Side-chain replacements in a minibinder against an ArsR-type protein

The target was an HTH arsR-type domain-containing protein from Chloroflexota, possibly a single domain of it, with the sequence: MDRSNDWRELKTMMKALADVVRLTIIYHLARKPEMTVTALTDALEISQPLVSWHLRKLQRAGLTRMRRAGRQVYCSLDKERFQYCLQRLQQLVDPGFVLATLPVGSLARVEAAAEVNLEE

Its site was mostly helical, a hydrophobic surface bordered by polar and charged residues. The starting binder had 72 residues: QLTKEELLALFTGLLAIIGNGGKVEFSPKTKELARRAVKKMFGEEIDDEDSIKKMMELLPKLEEELEDFLDQ

In silico complex, binder last:
Amino acid sequence: MDRSNDWRELKTMMKALADVVRLTIIYHLARKPEMTVTALTDALEISQPLVSWHLRKLQRAGLTRMRRAGRQVYCSLDKERFQYCLQRLQQLVDPGFVLATLPVGSLARVEAAAEVNLEE
Amino acid sequence: QLTKEELLALFTGLLAIIGNGGKVEFSPKTKELARRAVKKMFGEEIDDEDSIKKMMELLPKLEEELEDFLDQ
């Protein structure tokens, strides 16, 4: 079902993120629009083949995007997918918090709904 | 020893710090569980870049606990 598929998707993202090297990559990518694989390699102080291997794991989980420009490969964080992961993890910890119809960017509607429910 | 809820909250909080600089609104329950987990693991509050490095060093242990959770 949809919830079953969502759980498998979340598991995939969590497994990709539960690694020191991959979280370090996410840290760098979250603070820049893009980084080349070369720049990441310099920042991580491990071999470029190993950096590429970790990036492939993140890409397969849908957490990073890659584009080629000339001789360089550019990586970026898929911020919407990363935020989705956070929202789903929040729901696992506190299911009662889940008004699942609320995207993070649409919080203004929450206040209006609460006002409608109150009676004086 | 962390409970499963504390482990998840800690992992969630770590991801938020790494990816968003902590600019995500979590539920009060999640915040409290994460705070408890940090205290259990470090004995103190953690709130800077050095603390991120320390938390990252614990990821292999967290990974093992997360694997058990993910198999349920």

All structures and outcomes described here were computed predictions, untested by experiment.

Round 1 made T12L in the binder's first helix and F26L in the following loop, where the old residues lay against target L89 and Q90, respectively. Predicted engagement improved over the start, and this design became the running best. Binder L12 reached target L86, L89 and Q90, while L26 only grazed Q90 and binder A16 lost target L86. Wider hydrophobic coverage by L12 may have helped, but neither replacement was tested alone.

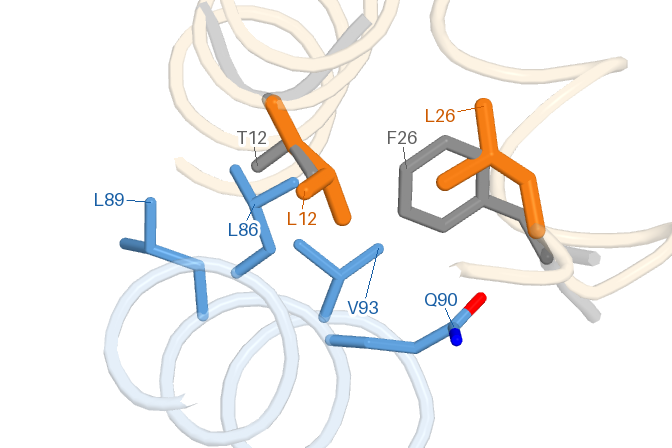
T12L and F26L with target L86, L89, Q90 and V93, showing old side chains in gray, new ones in orange and target residues in blue. Only one of the repeated predictions is pictured each time, with dashes for its possible hydrogen bonds; the text follows the consensus of the predictions, so the two can differ.

Round 2 introduced A9V and L14F in the first helix, where alanine had touched target V93 and leucine target L23. This binder was predicted to engage less tightly than the running best. The valine kept V93, but the phenylalanine found no stable contact, and binder K29 lost its hydrogen bond to the V93 backbone. The ring may have fitted poorly where leucine had sat.

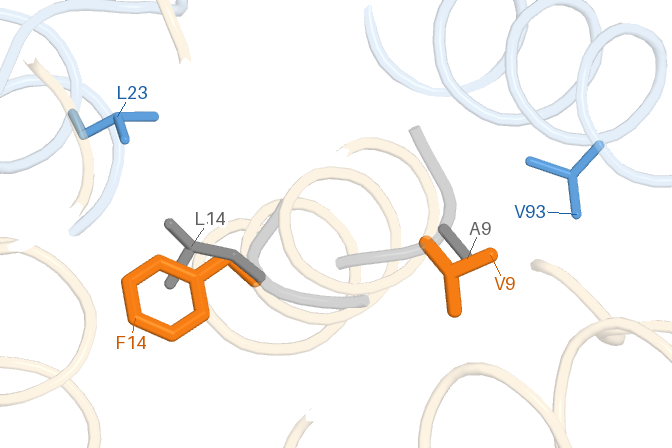
A9V and L14F with target L23 and V93.

Round 3 paired A9W, again facing target V93, with F11L, which removed a first-helix ring lying against target M14, L17, A18 and L89. The change seemed to hurt predicted binding greatly. The tryptophan still met V93, whereas the leucine retained only M14 and L89. It probably underfilled the space, although the bulky tryptophan could also have contributed.

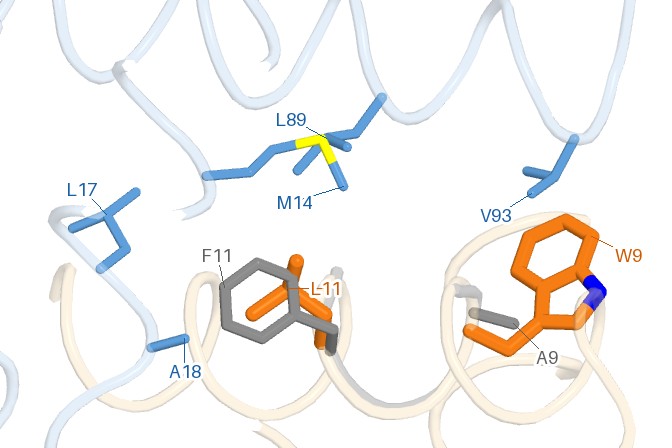
F11L and A9W with target M14, L17, A18, L89 and V93.

Round 4 combined L26I, at the loop position grazing target Q90, with E63L in the third helix, where glutamate touched target A18 near the like-charged D19. The pair tended to leave modelled binding unchanged and was not kept. The isoleucine remained marginal, and the leucine rested on A18 and D19. Removing the apparent charge repulsion was not enough in this combination.

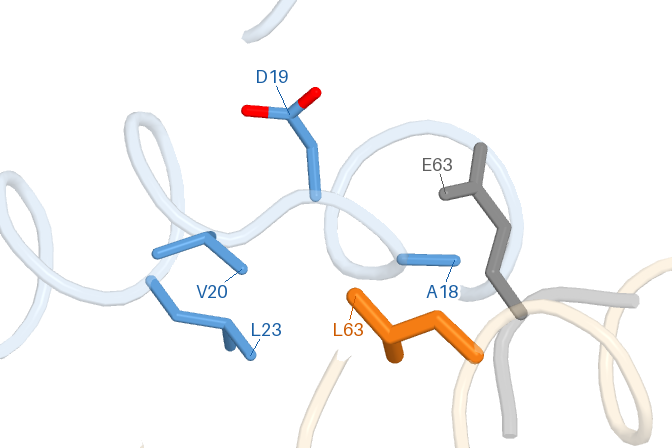
E63L with target A18, D19, V20 and L23.

Round 5 tested N20I in the first helix and M56L in the third. The asparagine had contacted target R31, and the methionine target V20, L23 and T24. The expected effect on affinity was detrimental. Neither new side chain held a steady contact, suggesting that branched hydrophobic residues lacked the reach or shape needed at these positions.

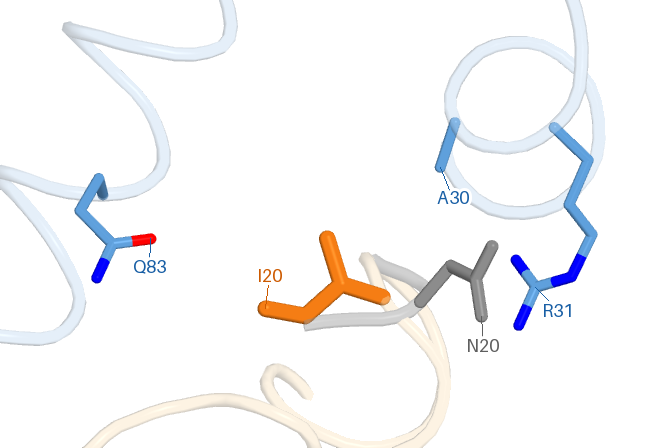
N20I with target A30, R31 and Q83.

Round 6 made F11W, I17W and T30R. Binder F11 lay on the patch around target M14, the backbone of I17 hydrogen-bonded to target R31, and T30 in the second helix bonded to target Q90 and touched V93. Predicted engagement fell far below the running best. Binder W11 kept target M14 and A18 but lost L17 and L89. Binder W17 traded its bond for contact with target Y27, and R30 touched Q90 and V93 without the hydrogen bond. Both a poorly fitting ring and the lost bonds were plausible causes.

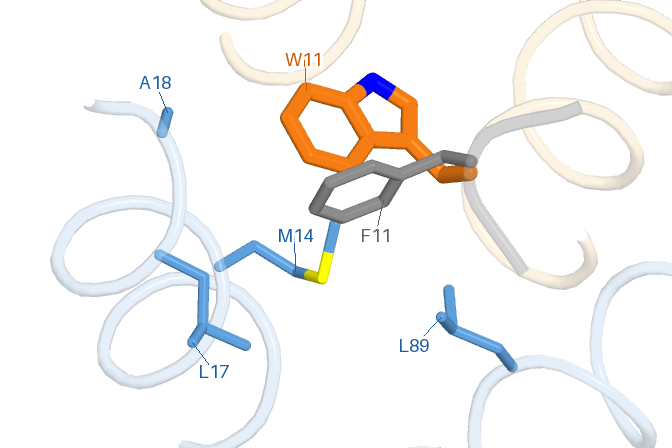
F11W with target M14, L17, A18 and L89.

Round 7 joined I18Y in the first helix with Q72L at the C terminus. The isoleucine had nestled against target L23, I26 and Y27, and the glutamine had brushed target W7. The resulting binder was modelled as engaging less tightly than the running best. The tyrosine preserved L23, Y27 and a backbone hydrogen bond to target R31 but lost I26, and the leucine made no lasting contact. A flat ring may have matched this surface less well than isoleucine.

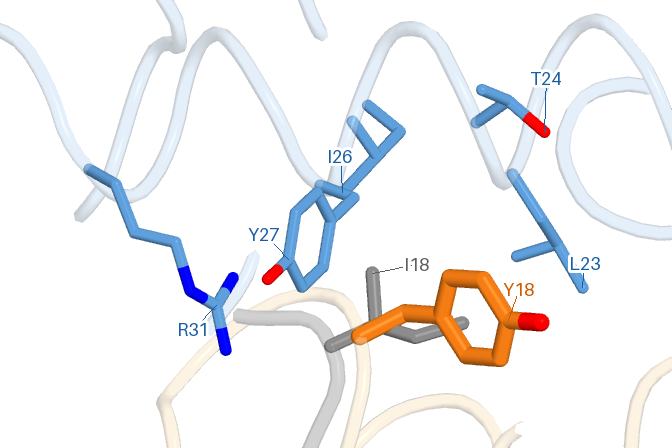
I18Y with target L23, T24, I26, Y27 and R31.

Round 8 introduced L12A and V24P. The leucine had covered target L86, L89 and Q90, and the loop valine target Q83 and L86. The change seemed to do little to predicted binding, so the running best stood. The alanine kept only L89 and the proline had no stable partner, while binder L26 and T30 settled against Q90. The contacts did not clearly explain this tolerance, which cautioned against crediting round 1 to L12 alone.

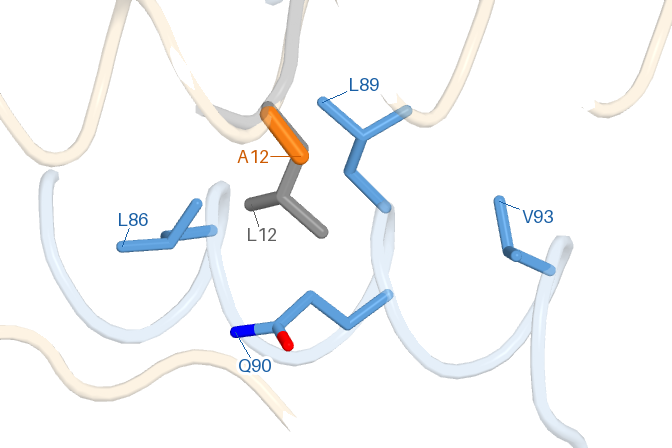
L12A with target L86, L89, Q90 and V93.

Round 9 made L8V and I18W in the first helix, replacing a leucine on target L92 and the isoleucine on target L23, I26 and Y27. The pair worsened computed binding. The valine moved to target V93, and the tryptophan gained target T24 but lost I26. Tyrosine had lost the same contact, suggesting that access to I26 mattered more than added bulk.

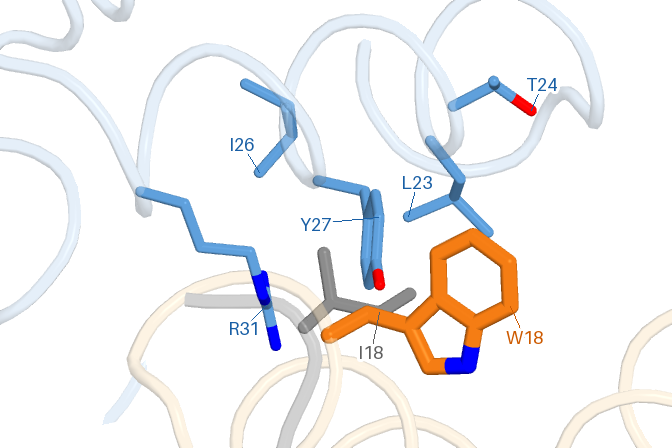
I18W with target L23, T24, I26, Y27 and R31.

Round 10 tested I17P and L70E. Binder I17 had bonded through its backbone to target R31, and L70, late in the third helix, had touched target W7, K11, M14 and K15. The predicted effect on affinity was unfavorable. The binder shifted, the proline lost the bond, and the glutamate kept only K11, forming a salt bridge. That charge pair apparently could not offset the lost packing, or any distortion of the first helix by proline.

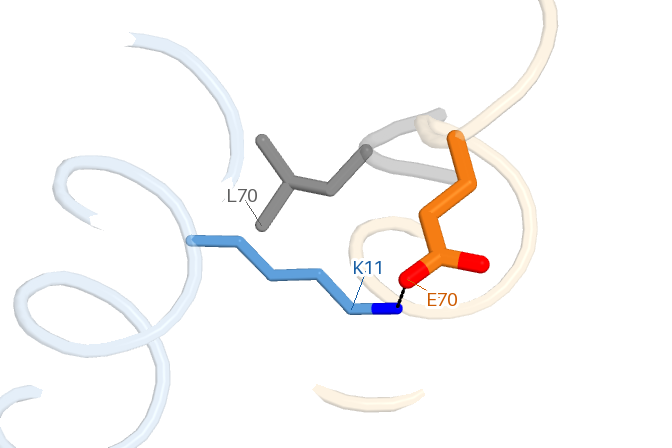
L70E with target K11, the old binder superimposed on the new pose.

Round 11 combined F11Y, in the patch around target M14, with K23R in the loop and L66F in the third helix. The lysine had only skimmed target Q83, and the leucine target M14 and A18. Modelled engagement was sharply reduced. The arginine and the new phenylalanine made firmer contact with Q83 and M14, respectively, but the tyrosine retained only M14. Its hydroxyl may have been unwelcome on this nonpolar surface. Every design lacking F11 had now fared much worse, though always with other replacements present.

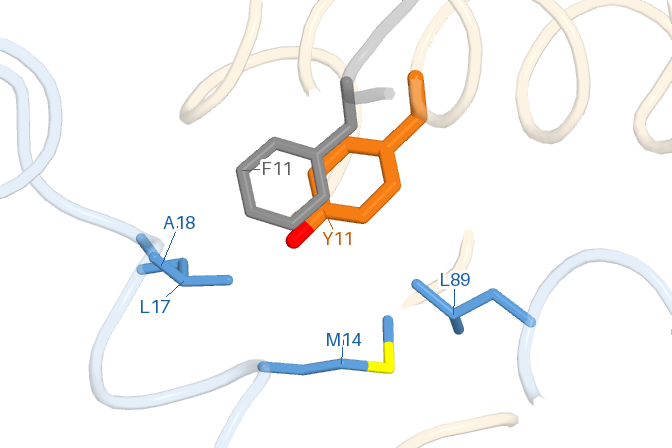
F11Y with target M14, L17, A18 and L89.

Round 12 placed I18E and G19P side by side in the first helix. The isoleucine had lain on target L23, I26 and Y27, and the glycine had been at the fringe of target A30 and F82. This binder was expected to engage less tightly than the running best. Neither new residue held on to the target, and binder I17 and N20 both lost target R31. A charge facing a hydrophobic patch and a proline within a helix were each likely liabilities.

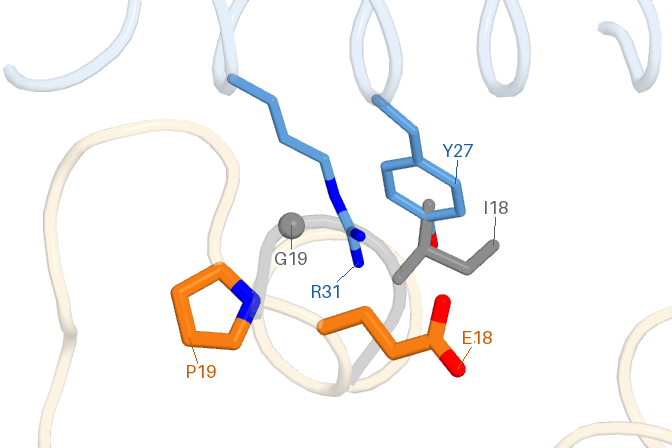
I18E and G19P with target Y27 and R31, the old binder superimposed on the new pose.

Round 13 made E5R in the first helix and M56S and F69E in the third. Binder E5 had grazed target V93, M56 had spanned target V20, L23 and T24, and F69 had touched target W7. The change seemed to weaken predicted binding. The arginine gained a hydrogen bond to the V93 backbone, but the serine kept only V20, the glutamate left W7, and binder F11 lost target A18 and L89. The lost nonpolar contact probably outweighed the new bond.

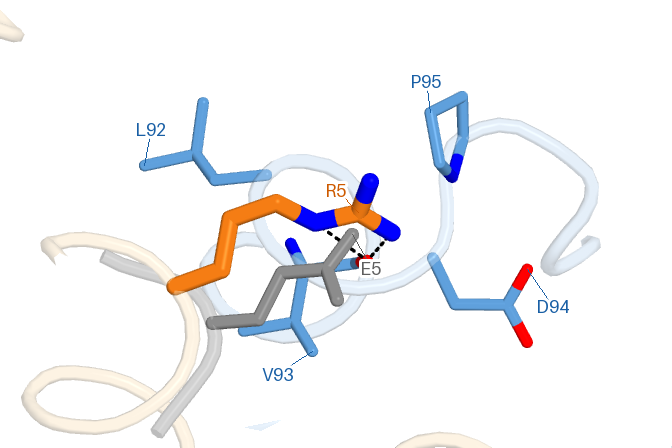
E5R with target L92, V93, D94 and P95.

Round 14 paired D50V, at a loop position without stable target contact, with E63K, which reversed the charge beside target A18 and D19. The pair improved modelled binding and was carried into the running best. The valine stayed out of contact, while the lysine kept A18 and formed a salt bridge with D19, despite the nearby positive charge of target R22. Turning repulsion into attraction was the likely benefit, consistent with the neutral result for leucine in round 4, although D50V could not be ruled out.

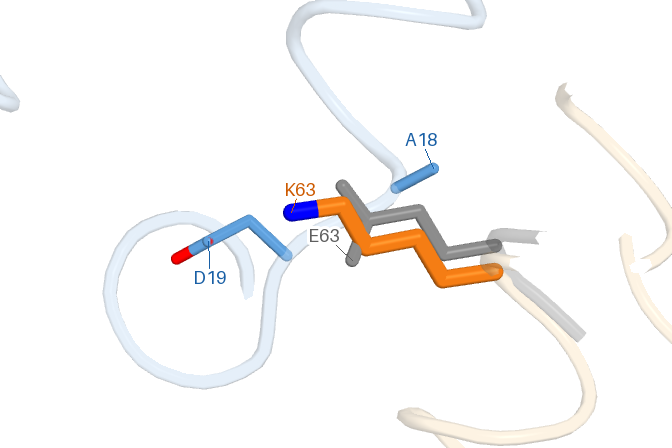
E63K with target A18 and D19.

Round 15 introduced A16W in the first helix and L26N in the loop. The alanine had made only glancing contact with target L86, and the leucine with target Q90 and F97. Essentially no effect on affinity was predicted, and the pair was dropped. Both new residues remained peripheral, and gains and losses elsewhere in the loop may have cancelled out.

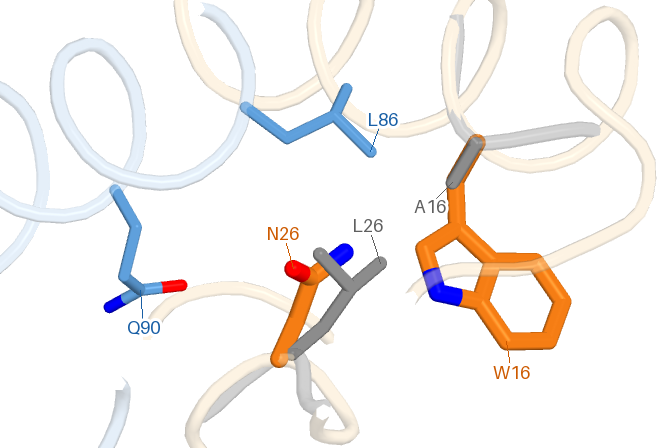
L26N and A16W with target L86 and Q90.

Round 16 made I17Q, S27D and K63F. Binder I17 had bonded to target R31, S27 in the loop had bonded to target Q90 and D94 and touched F97, and K63 had touched target A18 and paired with D19. Predicted engagement improved, and all three replacements were kept. The binder shifted, leaving Q17 and D27 without steady contacts, while F63 spread across target K11, M14, K15 and A18. Binder L15 gained target F82, A16 regained target L86, and the G21 backbone bonded to R31, although F11 lost target L17 and A18. Broad aromatic packing in the new pose may have outweighed the surrendered polar bonds, but no replacement was isolated.

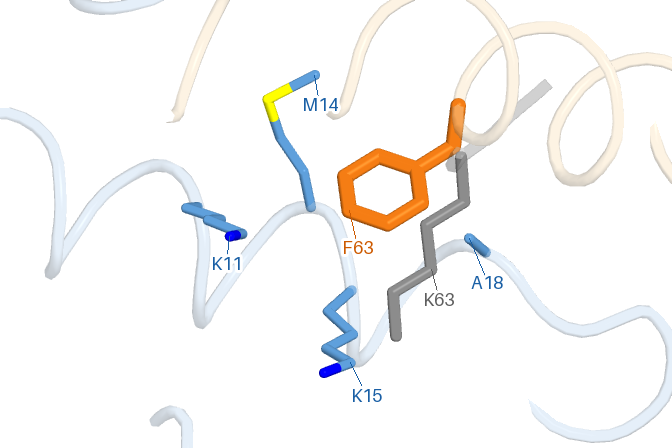
K63F with target K11, M14, K15 and A18, the old binder superimposed on the new pose.

This design was the best overall, with a confidently modelled interface and predicted binding far better than that of the start. It carried T12L, I17Q, F26L, S27D, D50V and E63F: QLTKEELLALFLGLLAQIGNGGKVELDPKTKELARRAVKKMFGEEIDDEVSIKKMMELLPKLFEELEDFLDQ

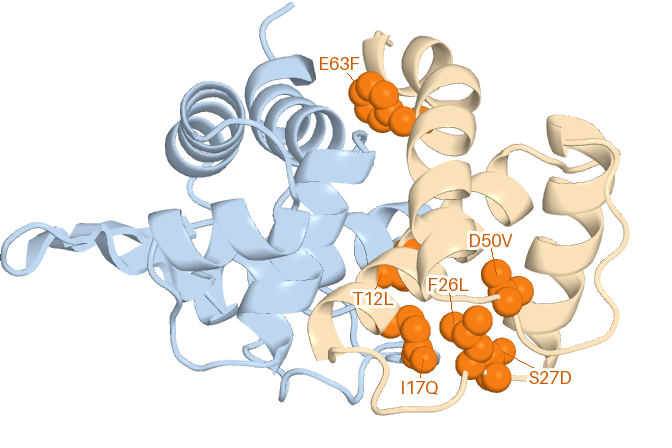
The final complex, with the target in pale blue, the binder in pale orange and side chains that differ from the start as orange spheres.

Overall, the predictions favored a hydrophobic face built from the binder's first and third helices. In the first, they favored phenylalanine at position 11 against target M14 and L89, and isoleucine at 18 against target L23, I26 and Y27. Leucines at 8, 12 and 15 covered the target surface from F82 to L92, though alanine was tolerated at 12. In the third, they favored methionine at 56 against target L23 and T24, and leucine at 70 against target K11 and M14. Position 63 suited lysine paired with target D19 or, in the best design, phenylalanine, with binder E67 and D71 forming salt bridges to target K11.

Subject to the caveat that replacements were always tested in groups, the predictions argued against leucine, tyrosine or tryptophan at binder position 11, large rings or a negative charge at 18, shorter side chains at 56, proline in the first helix, and glutamate in place of the hydrophobic residues at 69 and 70.